Substitutions in a minibinder against an actinomycete N-acetyltransferase

Target sequence: MRIRTGVPQDITGIASVHLATRRATYRGILPDEVLDVMTPASVAAWWREYLPQAPRPNTLLVADAESTPQGFAFLQAAGVRGEIFAIHVHPQAQGQGIGRLLIHRALEVLGSWGCDRAVLWVLADNHGAQRFYRKLGWTPVPEGIRVENIDGAPVTEVSYQLPLAPDEPRAGHHPA

Starting binder sequence: MELFGRRLTPEQRRDLRLFEEFQRVRRELREQGISPEEQWRILYNNYPELYYAYVEIIRLMLR

Here is the predicted structure of the unmutated complex.
């Protein structure tokens, strides 16, 4: 298992992980017909269009098993605030520490950009993911709660944060 | 108005229109020879509502 920067050839595998994770996350919350509207082709097309034009700095990380993506994370920063916009591990690959490897690499990348904290959003009802982040030292953002509408369903999300060490070197230089 | 077949609220449809306008502005800047990094700086500083709509659509797509 290797965490690396994604390349365009990874997009098909990323779309598969994305859809599998989405179906597992929203089972029982969204109707199956709504979950089936997004297809591997449509997700891959969106990634191909978006990724070259994403706000900078950004990075797509891939957890690679013999050229087959098993998980991914997408990161962006605004100034010193780093955000993990997505972190997904294929349901069949969960329980193998892949999520921890992705988070560790994501924090290294955010730190290299000069971020002083990392932030993410997770479903309030996803207690397993929240427990996972808490075990890794993440803490809730004060008043970091919102209601989002996901395909016609209102869902509550909570935000978690992790302080980051100052970047190196200390000359006030940081990527942006 | 749809985003790859997703169901959208009126507020999300407004954000999608702003996201599409964002893409139009970026195409115009690119045609002027402006780099992707400078395009983002111009949009972030001068068109914050387009920037925030873009971010919200990205979050929606990742859900």
């Amino acid at each position: 298992m290797r965490i690396r920067t994604g390349v365009p050839q990874d997009i098909t595998g990323i779309a598969s992980v994305h859809l599998a994770t989405r179906r597992a996350t929203y089972r029982g919350i969204l109707p199956d017909e709504v979950l089936d509207v997004m297809t591997p082709a449509s997700v891959a097309a969106w990634w191909r269009e978006y990724l070259p034009q994403a706000p900078r700095p950004n990075t797509l990380l891939v957890a690679d098993a013999e050229s087959t993506p098993q998980g991914f994370a997408f990161l962006q920063a605004a100034g010193v605030r780093g955000e993990i916009f997505a972190i997904h591990v294929h349901p069949q690959a969960q329980g193998q520490g892949i999520g921890r490897l992705l988070i560790h690499r994501a924090l290294e990348v955010l730190g290299s950009w000069g971020c002083d904290r990392a932030v993410l959003w997770v479903l309030a009802d996803n207690h397993g993911a929240q427990r996972f982040y808490r075990k890794l030292g993440w803490t809730p953002v004060p008043e970091g709660i919102r209601v989002e509408n996901i395909d016609g369903a209102p869902v509550t999300e909570v935000s978690y944060q992790l302080p980051l060490a100052p970047d190196e070197p200390r000359a006030g230089h940081h990527p942006a | 108005m749809e985003l790859f077949g997703r169901r959208l609220t009126p507020e999300q449809r407004r954000d999608l229109r702003l996201f599409e306008e964002f893409q139009r502005v970026r195409r115009e800047l690119r045609e002027q020879g402006i780099s992707p990094e400078e395009q983002w700086r111009i949009l972030y500083n001068n068109y914050p509502e387009l920037y925030y709509a873009y971010v919200e659509i990205i979050r929606l797509m990742l859900r």

The site on this N-acetyltransferase combines an aromatic patch (Trp46, Trp47, Tyr50, Phe85), the stretch from Gln53 to Arg56, and a polar edge around Asn149, Asp151 and Glu157. The starting binder covers them mainly with helix 3, helices 1 and 2, and its end loops, respectively. All structures and binding changes here are computed predictions, not observations. Each round modifies the parent, the best design so far, and every substitution is in the binder.

Round 1. If Glu2Pro/Thr9Asp is applied, predicted binding goes up. Pro2 grazes target Trp46, where glutamate had no steady contact, and Asp9 lies against target Asn149 as threonine did. Binder Arg7 and Gln12 gain hydrogen bonds to Asn149, though binder Phe4 and Ile58 lose touch with Trp46. A better-organized N-terminal loop may be responsible, but neither substitution is isolated. Both are carried forward.

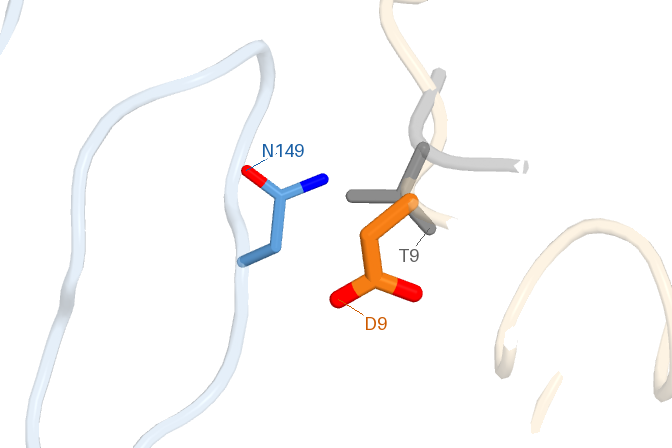
Thr9Asp beside target Asn149, with the old side chain gray, the new one orange and target residues blue. In every panel, a dashed line is a polar contact in that particular model; the text counts only contacts that most of the models share.

Round 2. The Tyr54Ile/Glu56Met/Met61Leu variant is predicted to bind far more weakly than the parent, and cannot be placed reliably. In the parent's helix 3, Tyr54 meets target Pro55, Glu56 forms a salt bridge with target Arg146, and Met61 rests on target Trp46. The lost charge or either altered shape could be to blame.

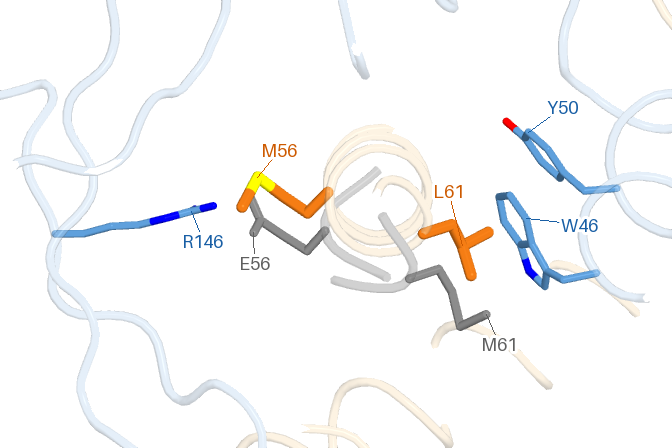
Met61Leu and Glu56Met with target Trp46, Tyr50 and Arg146.

Round 3. Next to the parent, Val55Ser is expected to bind far worse, with no dependable placement. Valine in helix 3 sits against target Phe85. Serine is smaller and polar, so it probably covers that ring poorly.

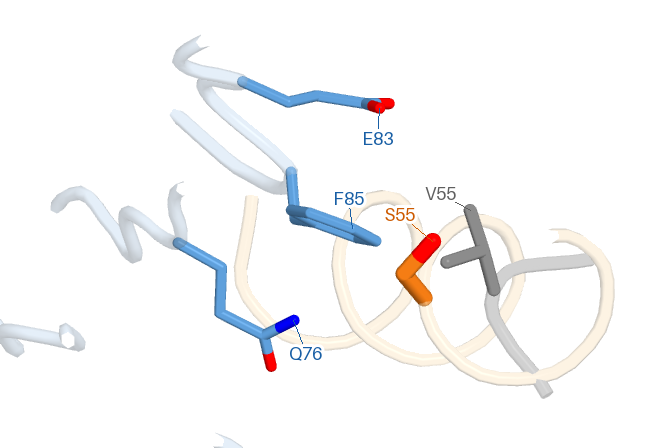
Val55Ser near target Gln76, Glu83 and Phe85.

Round 4. Arg6Tyr/Arg63Trp, as modeled, appears to impair binding severely, leaving the arrangement uncertain. The parent's loop arginines form salt bridges, Arg6 with target Asp151 and Arg63 with target Glu157. Neutral aromatics can supply neither, which likely outweighs any relief from the nearby positive charges of target Arg22 and Arg146.

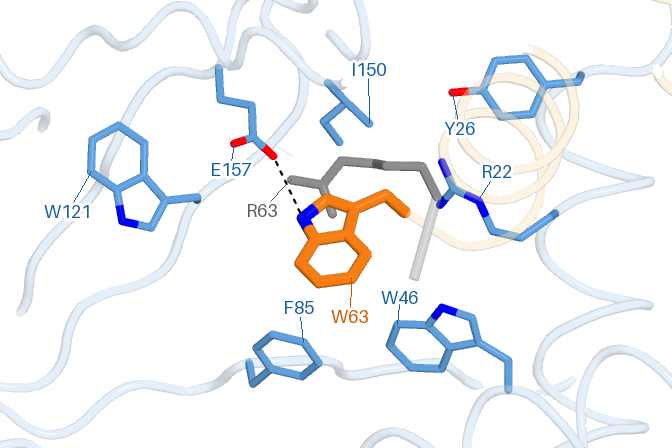
Arg63Trp among target residues including Arg22, Ile150 and Glu157.

Round 5. The binder bearing Gly5Ala/Gln12Leu falls far short of the parent in prediction and finds no clear fit. Gly5 only brushes target Val37, while Gln12 in helix 1 hydrogen-bonds to target Asn149. Leucine's side chain cannot do that, and alanine may also restrict the loop.

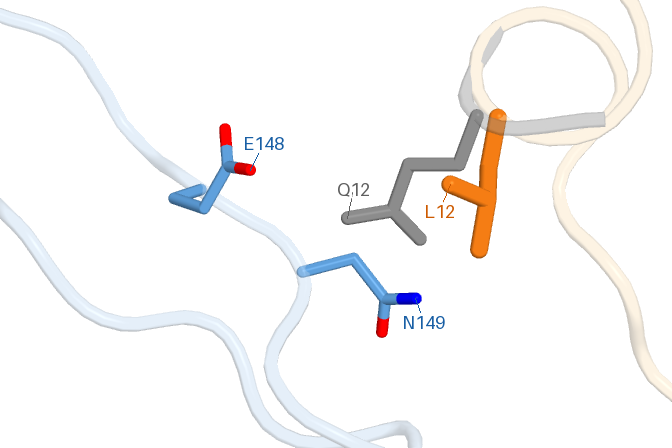
Gln12Leu beside target Glu148 and Asn149.

Round 6. Asp9Asn/Glu56Ile greatly weakens predicted binding, and the complex is poorly defined. Both remove a negative charge, one beside target Asn149 and one paired with target Arg146. Losing that salt bridge is a plausible cause, though not separable from the loop change.

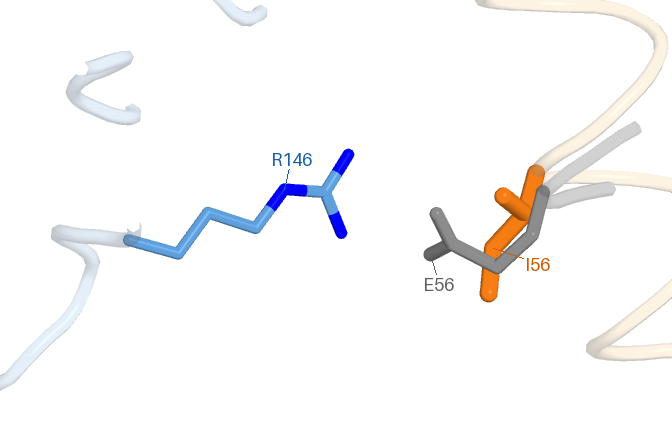
Glu56Ile near target Arg146.

Round 7. With Arg7Asn/Tyr44His/Glu56Asp, computed binding drops sharply and the binder's position is unresolved. The parent's Arg7 lies along target Asp151, and Tyr44 in helix 2 touches target Ala78. Asp56 keeps its charge but may not reach target Arg146. All the replacements are smaller, and any could matter.

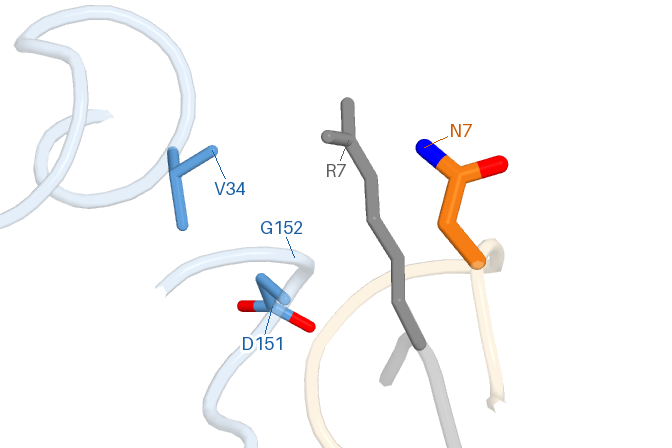
Arg7Asn with target Val34, Asp151 and Gly152.

Round 8. The Tyr54Phe/Arg59Lys variant is a much weaker predicted binder than the parent, without a trustworthy placement. Tyr54 contacts target Pro55, while Arg59 pairs with target Glu83 and lies against target Phe85 and Trp121. Ring and charge survive, so the tyrosine hydroxyl or arginine's flat guanidinium group may be what is missed.

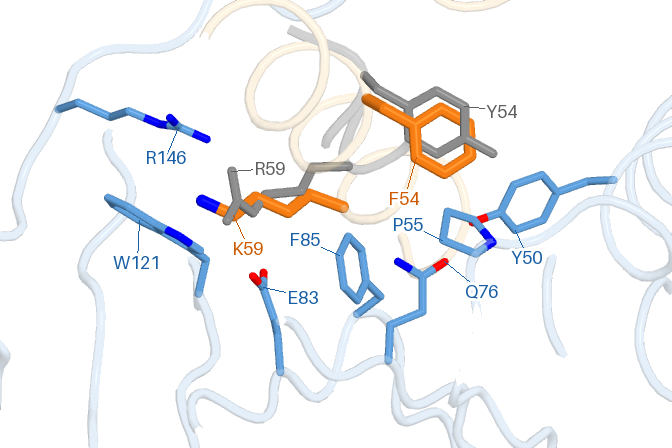
Arg59Lys and Tyr54Phe among target residues including Pro55, Glu83, Phe85 and Trp121.

Round 9. Compared with the parent, Asp9Gln is predicted to bind worse. Gln9 makes its own hydrogen bond to target Asn149, but the bonds that binder Arg7 and Gln12 gained in round 1 disappear. The short, charged aspartate seems to help by positioning its neighbors.

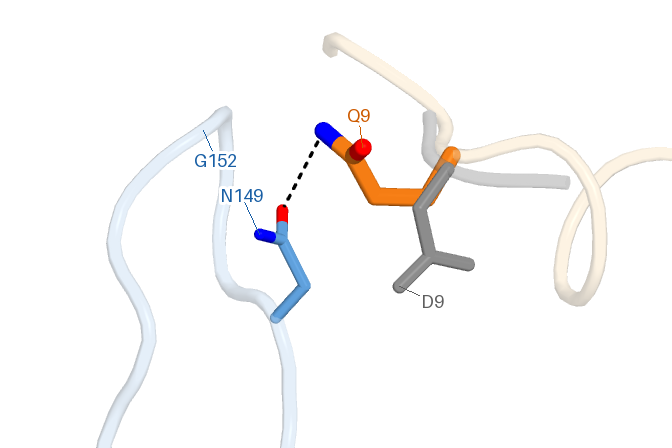
Asp9Gln beside target Asn149 and Gly152.

Round 10. Modeling Leu8Ile/Gln12Val/Arg26Glu suggests heavily impaired binding, with no settled arrangement. Leu8 makes only glancing contact with target Asn149, but Val12 cannot reproduce glutamine's hydrogen bonds there. Glu26 also reverses the charge of a helix 1 residue that hydrogen-bonds to the backbone of target Gln53. Either loss could contribute.

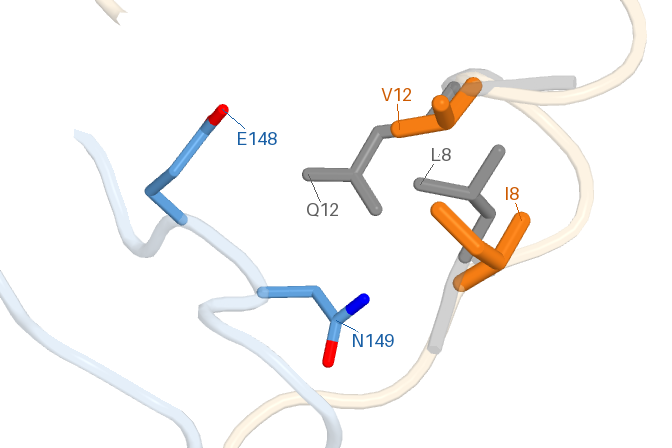
Gln12Val and Leu8Ile near target Glu148 and Asn149.

Round 11. The binder bearing Met1Leu/Gln23Tyr/Tyr51Met outperforms the parent in prediction. In helix 1, Gln23 hydrogen-bonded to target Gln53, whereas Tyr23 lies against that residue and bonds to its backbone. Position 1 loses a faint contact with target Glu49, and position 51 leaves target Ala78. Elsewhere, binder Phe22 reaches target Pro55 and binder Tyr54 bonds to target Tyr50. Tyr23 is a tempting explanation but is not isolated. All three join the parent.

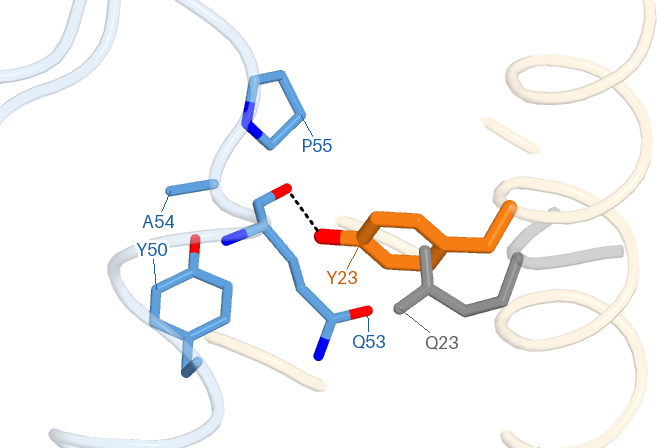
Gln23Tyr with target Tyr50, Gln53, Ala54 and Pro55.

Round 12. Leu1Met, a reversion, greatly weakens predicted binding and leaves the placement in doubt. Leu1 has no steady target contact in this parent, and earlier parents tolerated methionine, so the contacts do not explain the result.

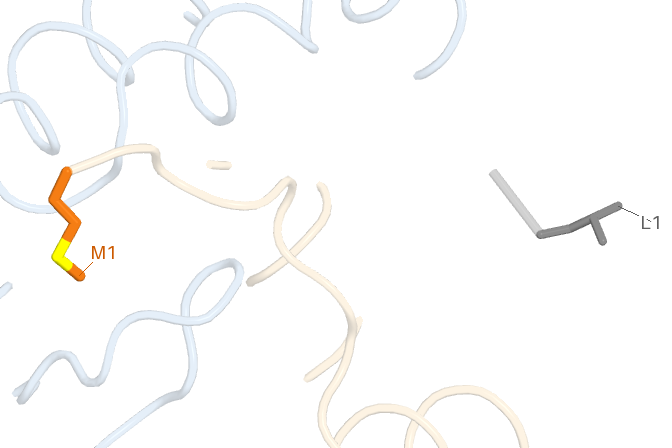
Leu1Met, with no target residue close enough to be drawn.

Round 13. If Met51Trp is applied, computed binding rises. Methionine at this helix 3 position had no steady contact, while tryptophan reaches target Pro55 and Ala78. Its broad ring probably spans these small nonpolar residues better. Binder Leu1 now settles on target Trp46, and binder Trp40 trades target Ala78 for Gln53 and Ala54. Trp51 is carried forward.

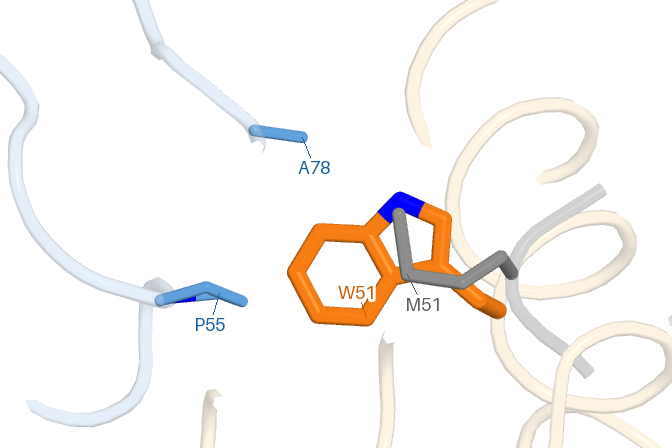
Met51Trp with target Pro55 and Ala78.

Round 14. The Ile58Phe/Leu60Ile/Met61Leu variant is predicted to be far weaker than the parent and has no reliable fit. Ile58 nestles among target Trp46, Tyr50 and Phe85, Met61 touches Trp46, and Leu60 skims target Asn149 and Ile150. All remain hydrophobic, which suggests a shape problem, perhaps crowding by Phe58.

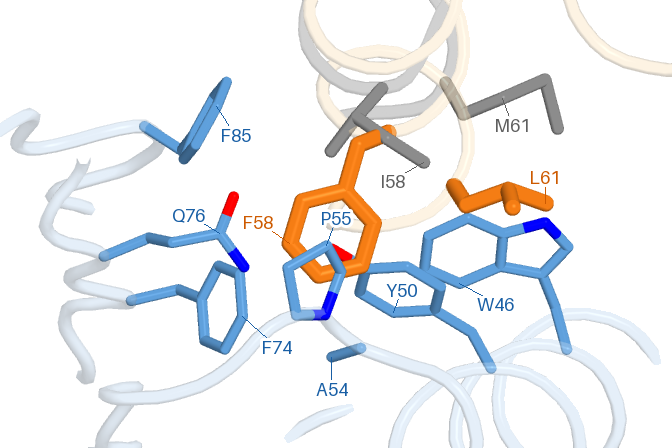
Met61Leu and Ile58Phe among target residues including Trp46, Tyr50 and Phe85.

Round 15. Against the parent, Leu1Met/Arg7Ile/Trp51Phe is expected to bind far worse, its position unclear. Leu1 now contacts target Trp46, Glu49 and Tyr50. Ile7 removes a positive charge beside target Asp151, and Phe51 offers target Pro55 and Ala78 a smaller ring. Since Leu1Met alone was damaging in round 12, the others cannot be judged.

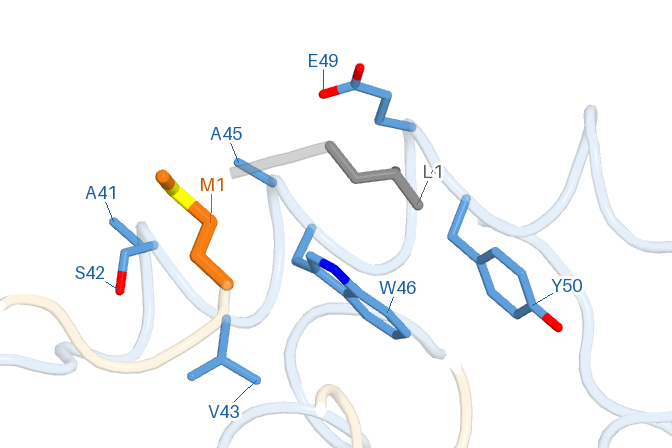
Leu1Met near target residues including Trp46, Glu49 and Tyr50.

Round 16. In the model, Leu1Met/Glu56Gln appears to impair binding badly, and no convincing complex emerges. Gln56 keeps glutamate's length but cannot form the salt bridge to target Arg146. The change at position 1, against target Trp46 and Tyr50, again obscures the cause.

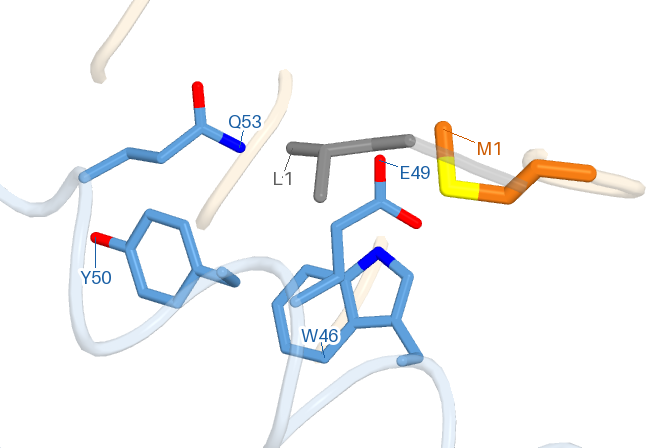
Leu1Met with target Trp46, Glu49, Tyr50 and Gln53.

Round 17. The binder bearing Trp40Val underperforms the parent by a wide predicted margin and cannot be positioned with confidence. Trp40 in helix 2 lies across target Gln53, Ala54, Pro55 and Arg56. Valine is presumably too small to cover that stretch.

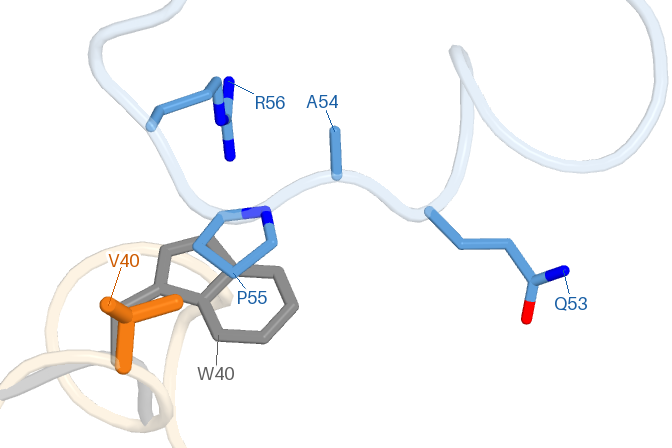
Trp40Val beside target Gln53, Ala54, Pro55 and Arg56.

Round 18. Arg6Lys/Tyr54Ile/Arg63Glu sharply weakens computed binding, leaving the docking uncertain. Lys6 keeps the charge facing target Asp151, but Ile54 cannot make tyrosine's hydrogen bonds to target Tyr50 and Gln76. Glu63 puts an acid where arginine paired with target Glu157, so repulsion may contribute.

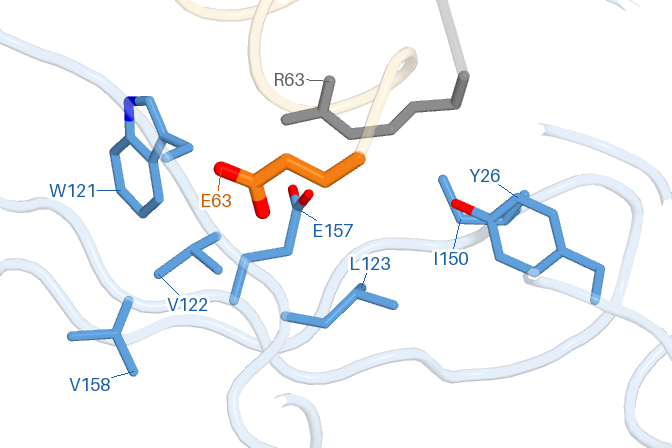
Arg63Glu among target residues including Trp121, Ile150 and Glu157.

The best design overall comes from round 13 and carries Met1Leu/Glu2Pro/Thr9Asp/Gln23Tyr/Tyr51Trp. It is predicted to bind far better than the starting binder, through a confidently modeled interface.

Final binder sequence: LPLFGRRLDPEQRRDLRLFEEFYRVRRELREQGISPEEQWRILYNNYPELWYAYVEIIRLMLR

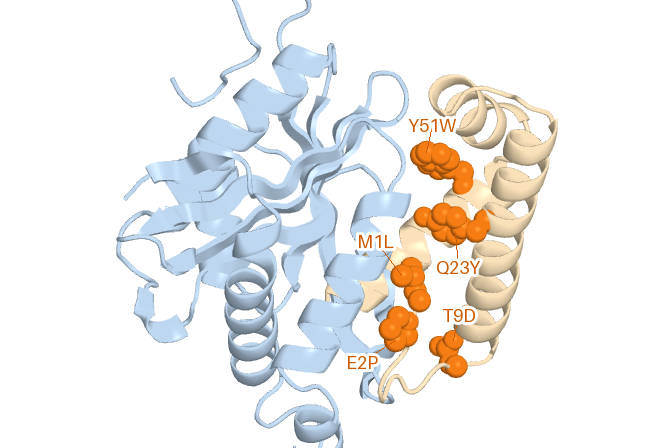
The whole final complex, with the target pale blue, the binder pale orange and side chains that differ from the start as orange spheres.

On the target's aromatic patch, the predictions favor closely fitting nonpolar side chains: binder Val55, Ile58, Met61 and Leu62, with Leu1 alongside. Around target Gln53, Pro55 and Ala78, they favor broad rings: binder Tyr23, Trp40, Trp51 and Tyr54. At the polar edge, they favor binder Asp9 and Gln12 beside target Asn149, and complementary charges, with binder Arg6 and Arg7 at target Asp151, Glu56 at target Arg146, and Arg59 and Arg63 at target Glu157.

Single substitutions give the firmest guidance, supporting tryptophan at 51 and arguing against serine at 55, valine at 40, glutamine at 9 and, in the later background, methionine at 1. Removing salt bridges or reshaping helix 3's contacts also looks unfavorable, even through conservative swaps, although that evidence comes from combined substitutions.